The binder, an antibody Fv, covered a surface of a PqqD family protein from Lactobacillales where a strand runs into a short loop and lies beside helices. The strand and one helix supplied aromatic side chains, with acidic and amide groups around them.

Target sequence: MFELLLDTEFLTFSDQAVLVKEGYIFEINETGEEIIRMIIKGNDIDDIKLYLFEKFNVVDKHELDNDVDNFVEFLLKNELARRVL

Starting design: VH: DVQLQESGPSLVKPSQTLSLTCSVTGDTRNSPQWSWIRKFPGNRLEYMGYVFKRFFTFYNPSLKSRISITRDTSKNQYYLDLNSVTTEDTATYYCANPRDGYWGQGTLVTVSA VL: DIVLTQSPATLSVTPGNSVSLSCRASQSVRNYLHWYQQKSHESPRLLIKYASTRLSGIPSRFRGRGRGTRFRLSINSVETEDFGMYFCQQDKSANPTFGGGTKLEIK

In silico complex, binder last:
């Protein structure tokens, strides 16, 4: 389980979502937005992987799973998110 | 076993857009972050920005209003567009995954009237 | 942004002698500090990641040390192929930055 840190802002306007942390702005595309929304709703990483596999008609499941793992690791490293016990 | 190759013009006029392509070959499944980095005359390196697969893009705040980095997954290519260039944008441009030690050869782009 | 200050700017050395290059960060980067070598007309080559981990194929004469704000790259018994530019780079922050470099040249 993961959650955004309190000082990580998730903002949406027009057709652009962003994460903001300590003045840095990350331009989130549609797939990234889906992941962030699922984290906010309390879905675990396995739920996220299954959802994306089905929604985006993914050809290489191993690559998708690895990509999601790496994105979550990026969120954790940059203190955009944390693990929840 | 991953190889990167930059391509694009070597000369661009002031106020135009600099557009470069990075072509990637090899197994990139464990390489989610792809970057553009430039080296100015005088050996100063600047991290311009990066694409993290199809999830997000980050730009160096000093370039944010002028830079675009995009990806074409079907071609395994990454693109740099830098708008409104000046002579101060003259540099060698690299595409890279620096964490894993993958760098292209670099391409010198001169901005001159 | 995190500023990396490298010193000295230029280091002249006779092959066979040992050197130490310094990199200081304006704030803690923990161990997210990496060292690159760049020779004339070549792309940067990653030597050391995470302050002290040599990449495969990098000679053992290269050693990295440090954590937080102070880092060093040591080259024991410099060889003629070692001359060139050395850069430290941090990616602790979301906006990675490079130091200004140290030029290692023959005395």
């Amino acid at each position: 389980m993961f959650e955004l840190l309190l000082d990580t802002e998730f903002l949406t306007f027009s057709d652009q979502a962003v994460l903001v942390k300590e003045g840095y702005i990350f331009e989130i595309n549609e797939t990234g937005e889906e992941i962030i929304r699922m984290i906010i709703k309390g879905n675990d990483i396995d739920d996220i992987k299954l959802y994306l596999f089905e929604k985006f008609n993914v050809v290489d499941k191993h690559e998708l799973d690895n990509d999601v793992d790496n994105f979550v690791e990026f969120l954790l490293k940059n203190e955009l998110a944390r693990r929840v016990l | 076993d991953v190889q990167l190759q930059e391509s694009g013009p070597s000369l661009v006029k002031p106020s135009q857009t600099l557009s470069l392509t990075c072509s990637v070959t090899g197994d990139t499944r464990n390489s989610p972050q792809w970057s553009w980095i430039r080296k100015f005359p005088g050996n100063r390196l600047e991290y311009m920005g990066y694409v993290f697969k199809r999830f997000f893009t980050f730009y160096n705040p000093s370039l944010k209003s002028r830079i675009s980095i995009t990806r074409d997954t079907s071609k395994n290519q990454y693109y740099l567009d830098l708008n409104s260039v000046t002579t101060e944008d003259t540099a060698t441009y690299y595409c890279a995954n620096p964490r894993d030690g993958y760098w292209g050869q670099g391409t010198l782009v001169t901005v001159s009237a | 942004d995190i500023v990396l200050t490298q010193s000295p700017a230029t280091l002249s050395v006779t092959p066979g002698n040992s050197v130490s290059l310094s990199c200081r960060a304006s704030q803690s980067v923990r161990n997210y500090l990496h060292w690159y070598q760049q020779k004339s007309h070549e792309s940067p080559r990653l030597l050391i990641k995470y302050a002290s981990t040599r990449l495969s194929g990098i000679p053992s004469r290269f050693r990295g040390r440090g954590r937080g704000t102070r880092f060093r790259l040591s080259i024991n018994s410099v060889e003629t192929e070692d001359f060139g530019m050395y850069f430290c780079q941090q990616d602790k922050s979301a906006n990675p930055t490079f130091g200004g470099g140290t030029k290692l040249e023959i005395k």

All structures and binding effects described here, however plausible, were computed predictions and not measurements. Numbering is sequential along each chain and follows no antibody scheme. Binder residues are marked VH or VL, and unmarked residues belong to the target.

In the starting model, CDR-H2 ran along the strand at E27, continued past N29 and reached across to the helix bearing D67, F71 and F74. CDR-H1 met that helix around N66, while VL lay near Y24, F26 and K77. Each variant was built on the reference, meaning the best design up to that point, and compared with it.

## Arginine at VH 50

The swap was Y to R at VH position 50, in CDR-H2, where the tyrosine rested against F74. The predicted binding outcome, relative to the starting design, was a large loss. The variant could not be placed reliably on the target, so its contacts were unknown. A flexible, charged side chain was probably a poor substitute for a ring beside this hydrophobic residue.

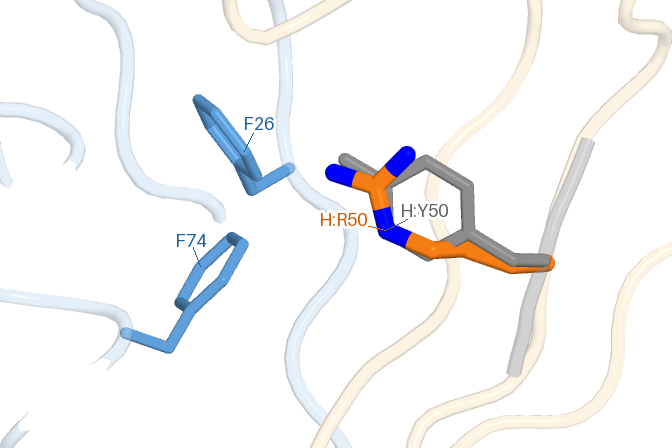
Y to R at VH position 50 near target F26 and F74, with the old side chain gray, the new one orange and target residues blue. Here and below, any dashes link polar atoms that lie close in one sampled model; some don't hold up in repeat predictions, and the text doesn't count them.

## Asparagine at VH 50

This variant changed Y to N at VH position 50, again replacing the ring that met F74. The prediction placed it below the reference. Asparagine made no consistent contact with the target, and was likely too short and polar to cover F74.

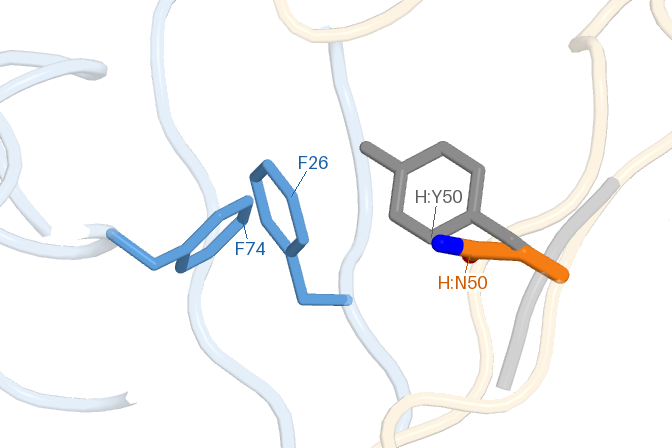
Y to N at VH position 50, with target F26 and F74.

## Aspartate at VH 98

The swap was P to D at VH position 98, in CDR-H3, where the proline had no lasting contact with the target. Predicted binding improved, and the variant became the reference. Aspartate did not engage the target either, but neighbouring VH R99 gained a hydrogen bond to N70. The benefit was probably indirect: freeing the backbone from proline's ring, or adding a charge, may have repositioned the arginine.

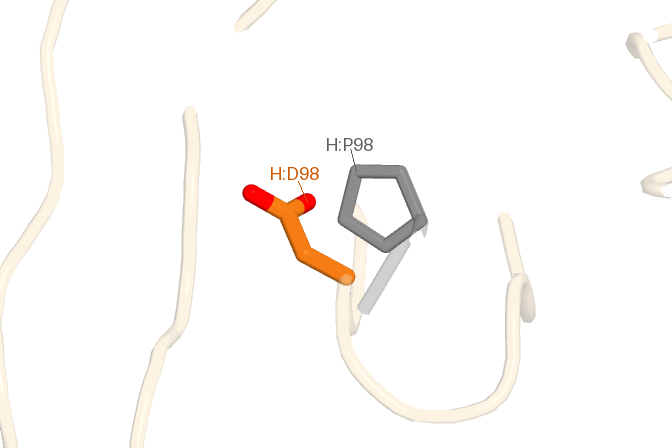
P to D at VH position 98, with no target residue near enough to be drawn.

## Serine at VH 55

Here F became S at VH position 55, in CDR-H2. The phenylalanine had lain among T31, G32, I35, D67 and F71, with its backbone hydrogen-bonded to that of N29. The computed outcome was a gain, and serine was carried forward alongside VH D98.

Serine kept the backbone bond and the F71 contact, and added another hydrogen bond to N29. Next door, VH R54 formed a backbone bond with G32 and settled against L64 and D67. Meanwhile VH N30 lost its bond to N66, VH F52 left F71, and VL D1 lost its bond to Y24. A small side chain apparently let the loop sit closer, which seemed to matter more than burying the ring.

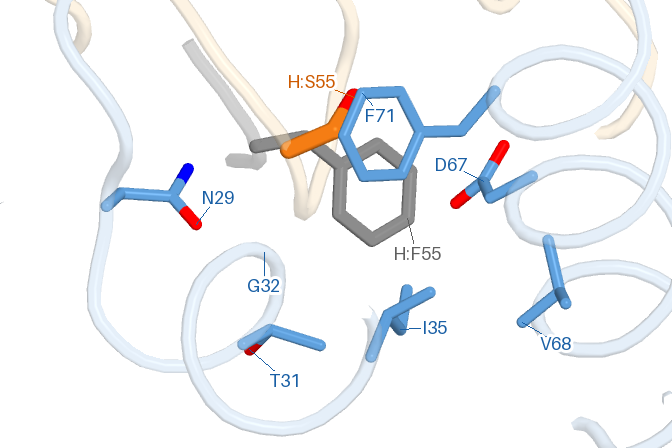
F to S at VH position 55, with target N29, T31, G32, I35, D67 and F71.

## Lysine at VH 50

The swap was Y to K at VH position 50, removing the tyrosine's contact with F74. Modelled binding fell far below the reference, and no dependable arrangement of the complex emerged. As with arginine, the likely difficulty was a positive charge where an aromatic surface had been.

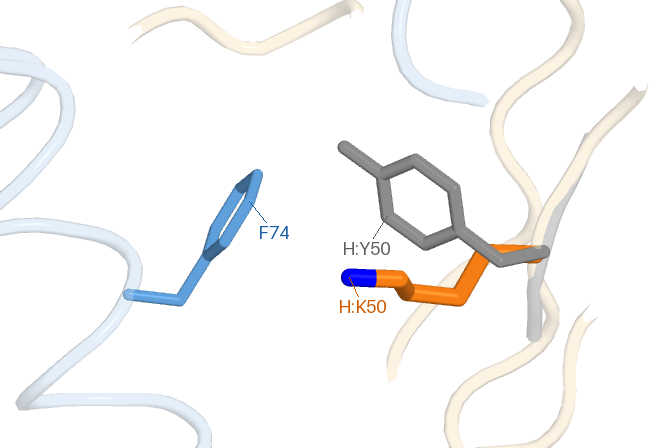
Y to K at VH position 50, with target F74.

## Histidine at VH 57

This variant changed T to H at VH position 57, whose backbone paired with that of E27 on the target strand. The prediction showed a large regression. The backbone bond survived, VH R54 gained a salt bridge with E63, and VL D1 regained its bond to Y24, so the contacts did not explain the result. Threonine favors an extended backbone, and histidine may have supported that shape less well.

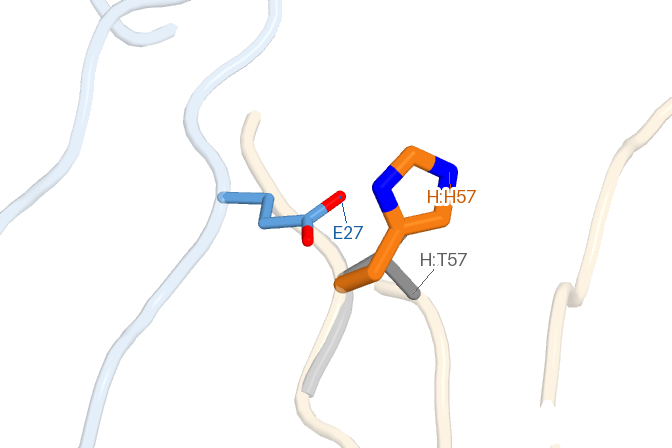
T to H at VH position 57, with target E27.

## Methionine at VH 50 and phenylalanine at VH 55

Two swaps came together: Y to M at VH position 50 and S to F at VH position 55. The tyrosine had touched F74, and the serine N29 and F71. The predicted outcome was a heavy loss.

Methionine still reached F74, and phenylalanine recovered its original contacts, with VH F52 returning to F71. However, VH R54 lost its bond to G32 and its contact with L64, and VH R29 left E63. This supported the idea that a ring at VH 55 displaced its neighbour, although methionine's share of the loss could not be separated out.

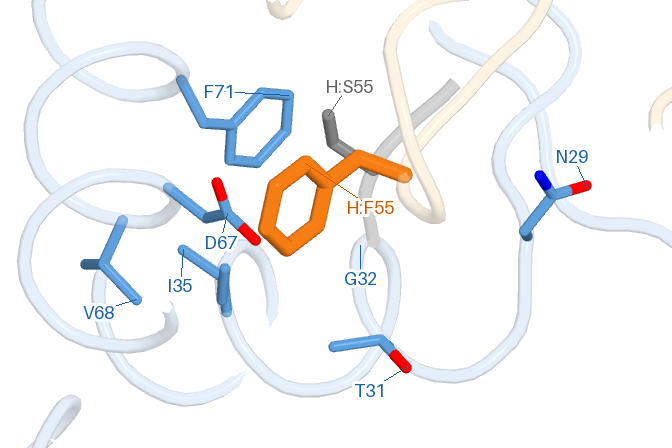
S to F at VH position 55, with target N29, T31, G32, I35, D67 and F71.

## Tryptophan at VH 54

The swap was R to W at VH position 54. Arginine lay against T31, L64 and D67, with a backbone bond to G32 and a salt bridge to D67. The calculation put the variant well below the reference.

Tryptophan kept those neighbours, reached V58 and hydrogen-bonded to T31, but made only a neutral hydrogen bond to D67. VH K53 also shifted its packing from D67 to E63. On this acidic patch, extra hydrophobic surface probably could not make up for the lost charge pairing.

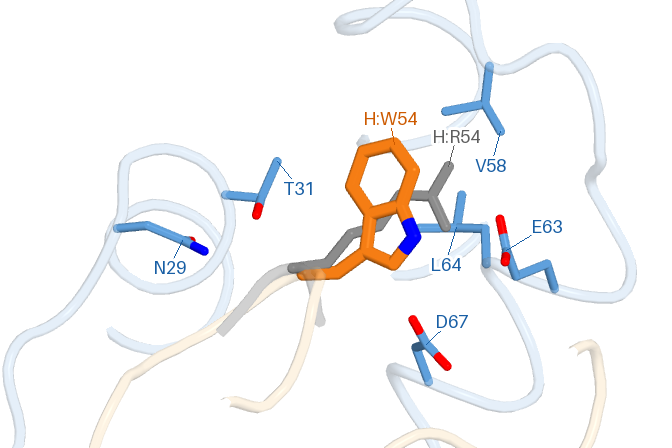
R to W at VH position 54, with target T31, V58, E63, L64 and D67.

## Leucine at VH 58

Here F became L at VH position 58, where the ring sat against Y24 and F26. Predicted binding regressed sharply, and the model gave no trustworthy placement. Leucine preserved hydrophobicity, so the breadth and flatness of the ring were probably what suited these aromatic neighbours.

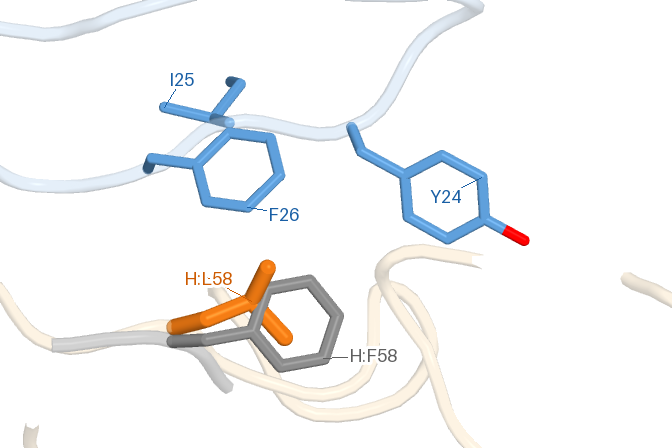
F to L at VH position 58, with target Y24, I25 and F26.

## Asparagine at VH 55

The swap was S to N at VH position 55, where serine bonded to N29 and touched F71. The computed outcome was a large loss, with the binder's position left uncertain. Polarity alone evidently did not account for serine's advantage. Asparagine may have been too large for the close fit against N29, while lacking the hydrophobic surface that partly compensated for phenylalanine's bulk.

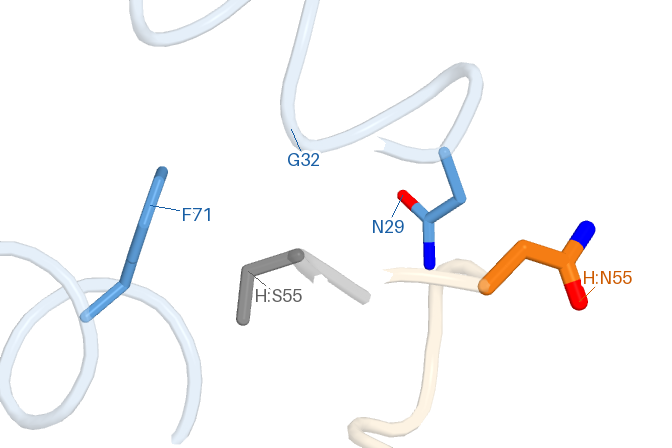
S to N at VH position 55, with the variant laid onto the earlier design's pose beside target N29, G32 and F71.

## Valine at VH 57

This variant changed T to V at VH position 57, the backbone partner of E27. The prediction ranked it below the reference, though the drop was smaller than with histidine. Valine kept the backbone bond and added contact with E27, and VH N30 regained its bond to N66, so the contacts offered no clear cause. Valine shares threonine's branched shape but lacks its hydroxyl, suggesting that both features helped beside this acidic residue.

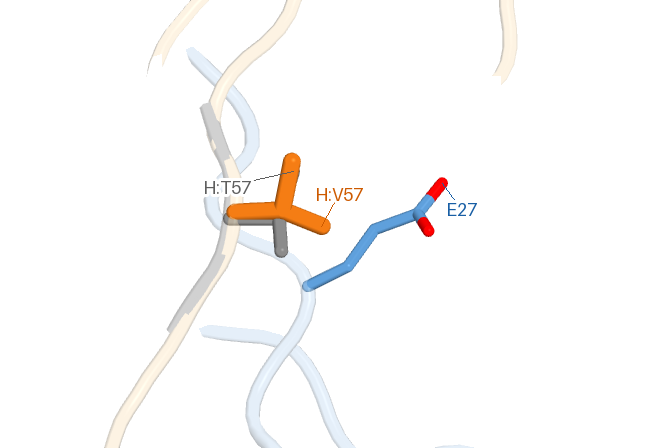
T to V at VH position 57, with target E27.

## Glycine at VH 54 and phenylalanine at VH 55

The swaps were R to G at VH position 54 and S to F at VH position 55. Arginine had engaged T31, G32, L64 and D67, and serine N29 and F71. Modelled binding was far worse than the reference.

Glycine made only a backbone bond to N29, phenylalanine resumed its original contacts, and VH Y59 left E27. Giving up the D67 salt bridge and the close fit of the loop was a plausible cause, but the loss could not be assigned to either swap alone.

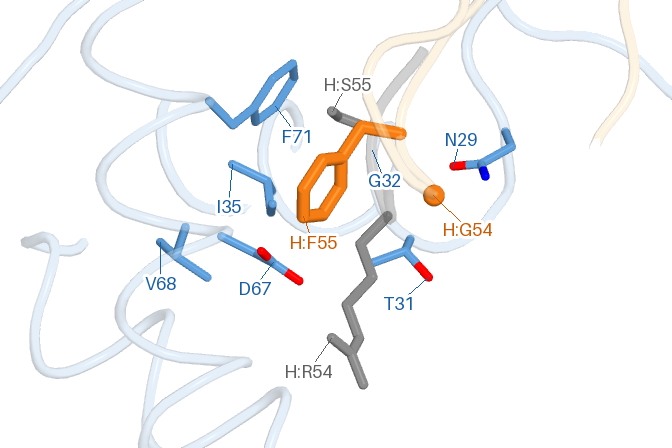
R to G at VH position 54 and S to F at VH position 55, with target N29, T31, G32, I35, D67 and F71.

## Arginine at VH 50 with D98 and S55

The swap of Y to R at VH position 50 recurred, now on the reference carrying VH D98 and VH S55, where tyrosine still met F74. The predicted outcome was again a large loss, without a reliable model of the complex. The changes elsewhere had apparently made a charge here no easier to accommodate.

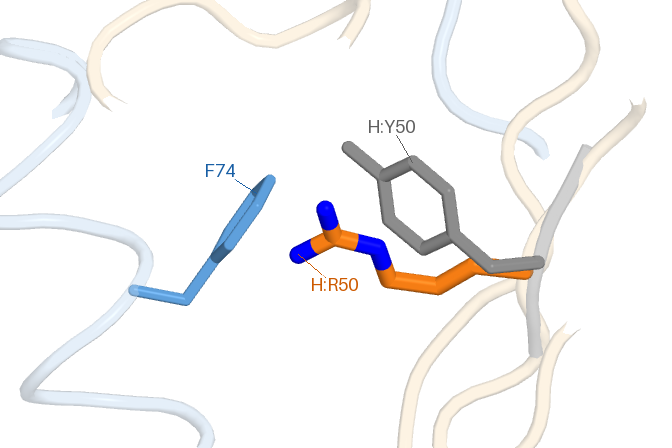
Y to R at VH position 50, with target F74.

## Tyrosine at VL 92

The swap was K to Y at VL position 92, in CDR-L3, where lysine only grazed K77 and N78. The calculation placed the variant far below the reference and could not settle how it docked. Such marginal contacts did not explain the drop. The ring may have crowded the loop, or the lysine's charge may have helped near acidic E79.

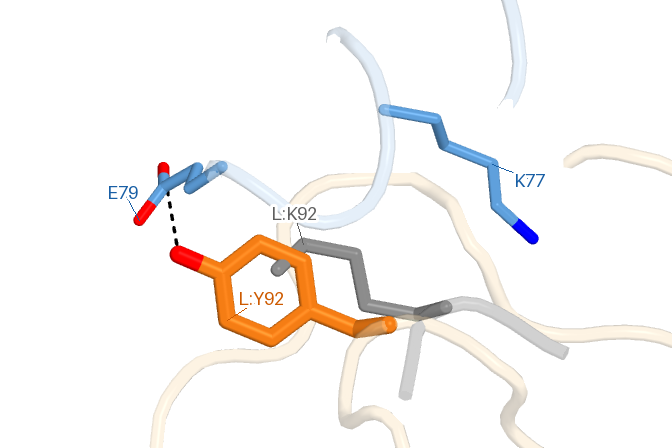
K to Y at VL position 92, with target K77 and E79.

## Isoleucine at VH 56

Here F became I at VH position 56, whose ring nestled among F26, I28, F71 and F74. The prediction was a severe regression, with no credible binding geometry. Phenylalanine had bridged the strand and the helix, and a shorter, branched side chain probably could not fill that space.

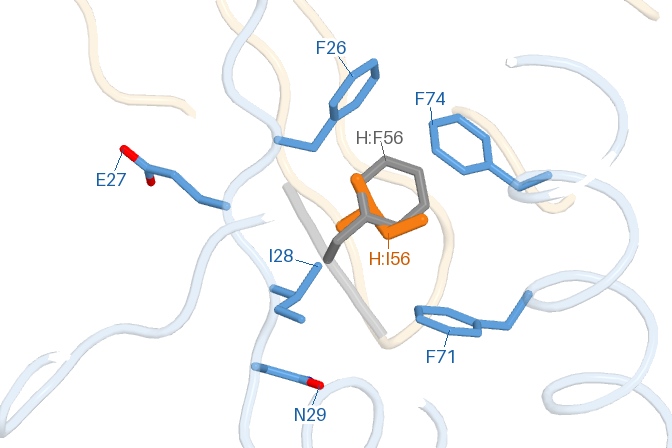
F to I at VH position 56, with target F26, I28, F71 and F74.

## Valine at VH 32 and proline at VL 94

This variant combined P to V at VH position 32, in CDR-H1, with A to P at VL position 94, in CDR-L3. The VH proline had touched N70, while the VL alanine touched Y24 and F26 and made a backbone bond to N78. The predicted outcome was a gain, and both swaps entered the reference.

Valine stayed against N70. The new proline kept Y24 and F26 and rested against N78 in place of the hydrogen bond. VH N30 gained a backbone bond to N66 and framework VH K64 a salt bridge with E27, while VH P61 and VL N95 left Y24. Proline may have stiffened CDR-L3 against the aromatics, or valine may have relaxed CDR-H1, but neither was tested alone.

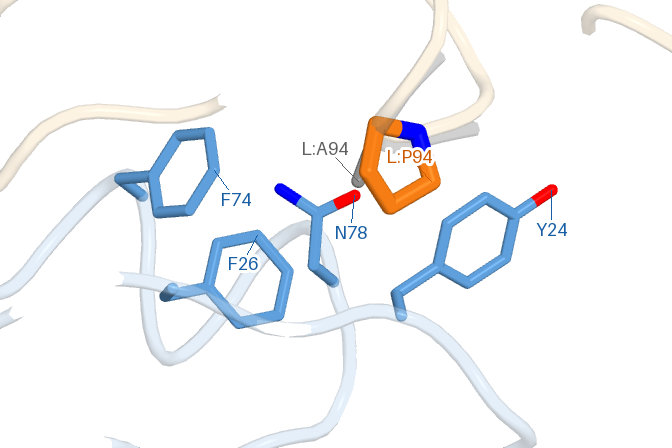
A to P at VL position 94, with target Y24, F26, F74 and N78.

## Leucine at VH 50

The swap was Y to L at VH position 50, the tyrosine beside F74. Computed binding fell far below the reference. Leucine held no steady contact with the target, and a new salt bridge from VH R54 to E63 did not compensate. Hydrophobicity alone seemed insufficient without the tyrosine's reach and ring.

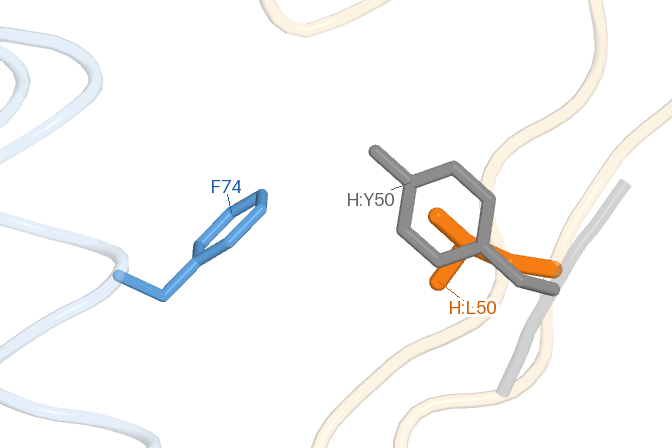
Y to L at VH position 50, with target F74.

## Phenylalanine at VL 32

This variant changed Y to F at VL position 32, in CDR-L1, where the ring lay against K77. Predicted binding was essentially unchanged, and the reference kept its tyrosine. Phenylalanine preserved the K77 contact, suggesting that the hydroxyl contributed little, although the salt bridge from VH K64 to E27 disappeared.

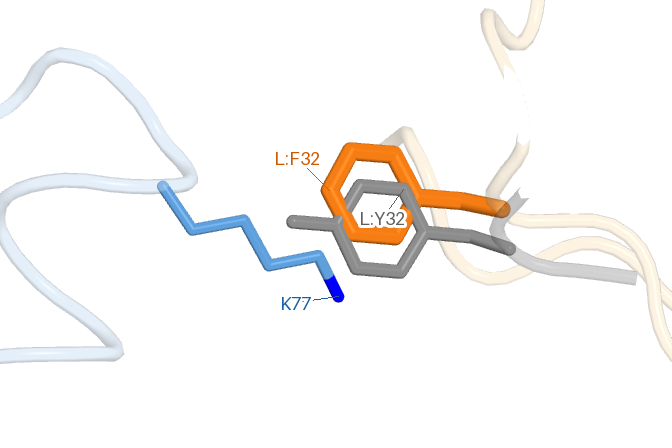
Y to F at VL position 32, with target K77.

## The resulting design and the target's preferences

The best design carried VH V32, VH S55, VH D98 and VL P94. It was predicted to bind far better than the starting design, with a confidently modelled interface.

Final design: VH: DVQLQESGPSLVKPSQTLSLTCSVTGDTRNSVQWSWIRKFPGNRLEYMGYVFKRSFTFYNPSLKSRISITRDTSKNQYYLDLNSVTTEDTATYYCANDRDGYWGQGTLVTVSA VL: DIVLTQSPATLSVTPGNSVSLSCRASQSVRNYLHWYQQKSHESPRLLIKYASTRLSGIPSRFRGRGRGTRFRLSINSVETEDFGMYFCQQDKSPNPTFGGGTKLEIK

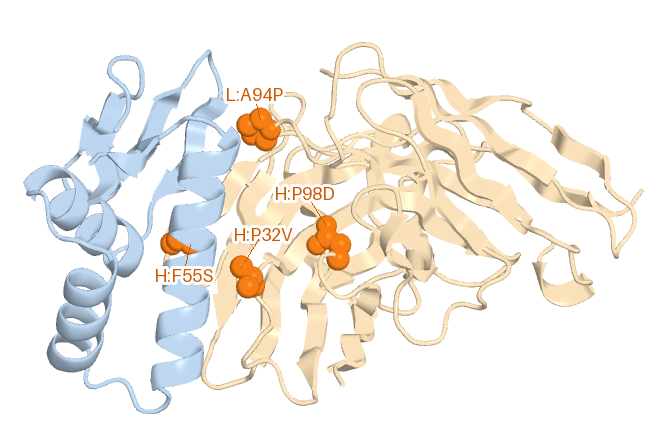
The whole final complex, with the target pale blue, the binder pale orange and side chains that differ from the start as orange spheres.

CDR-H2 carried most of the interface. The predictions favored aromatic rings over the target's hydrophobic face: VH Y50 against F74, VH F56 among F26, I28, F71 and F74, and VH F58 against Y24 and F26. Every replacement tried at these positions fared worse, including the aliphatic ones.

At the acidic patch, they favored keeping VH R54 paired with D67, alongside VH K53, which bridged to E63 and D67 but was never varied. The backbone bonds to E27, N29 and G32 appeared best supported by threonine at VH 57 and a small serine at VH 55. Around the edge, the predictions favored aspartate at VH 98, lysine at VL 92, and valine at VH 32 together with proline at VL 94, while either tyrosine or phenylalanine served at VL 32.

They argued against positive charge at VH 50, bulkier residues at VH 55, loss of the charge at VH 54, and judging a swap by the contacts it added.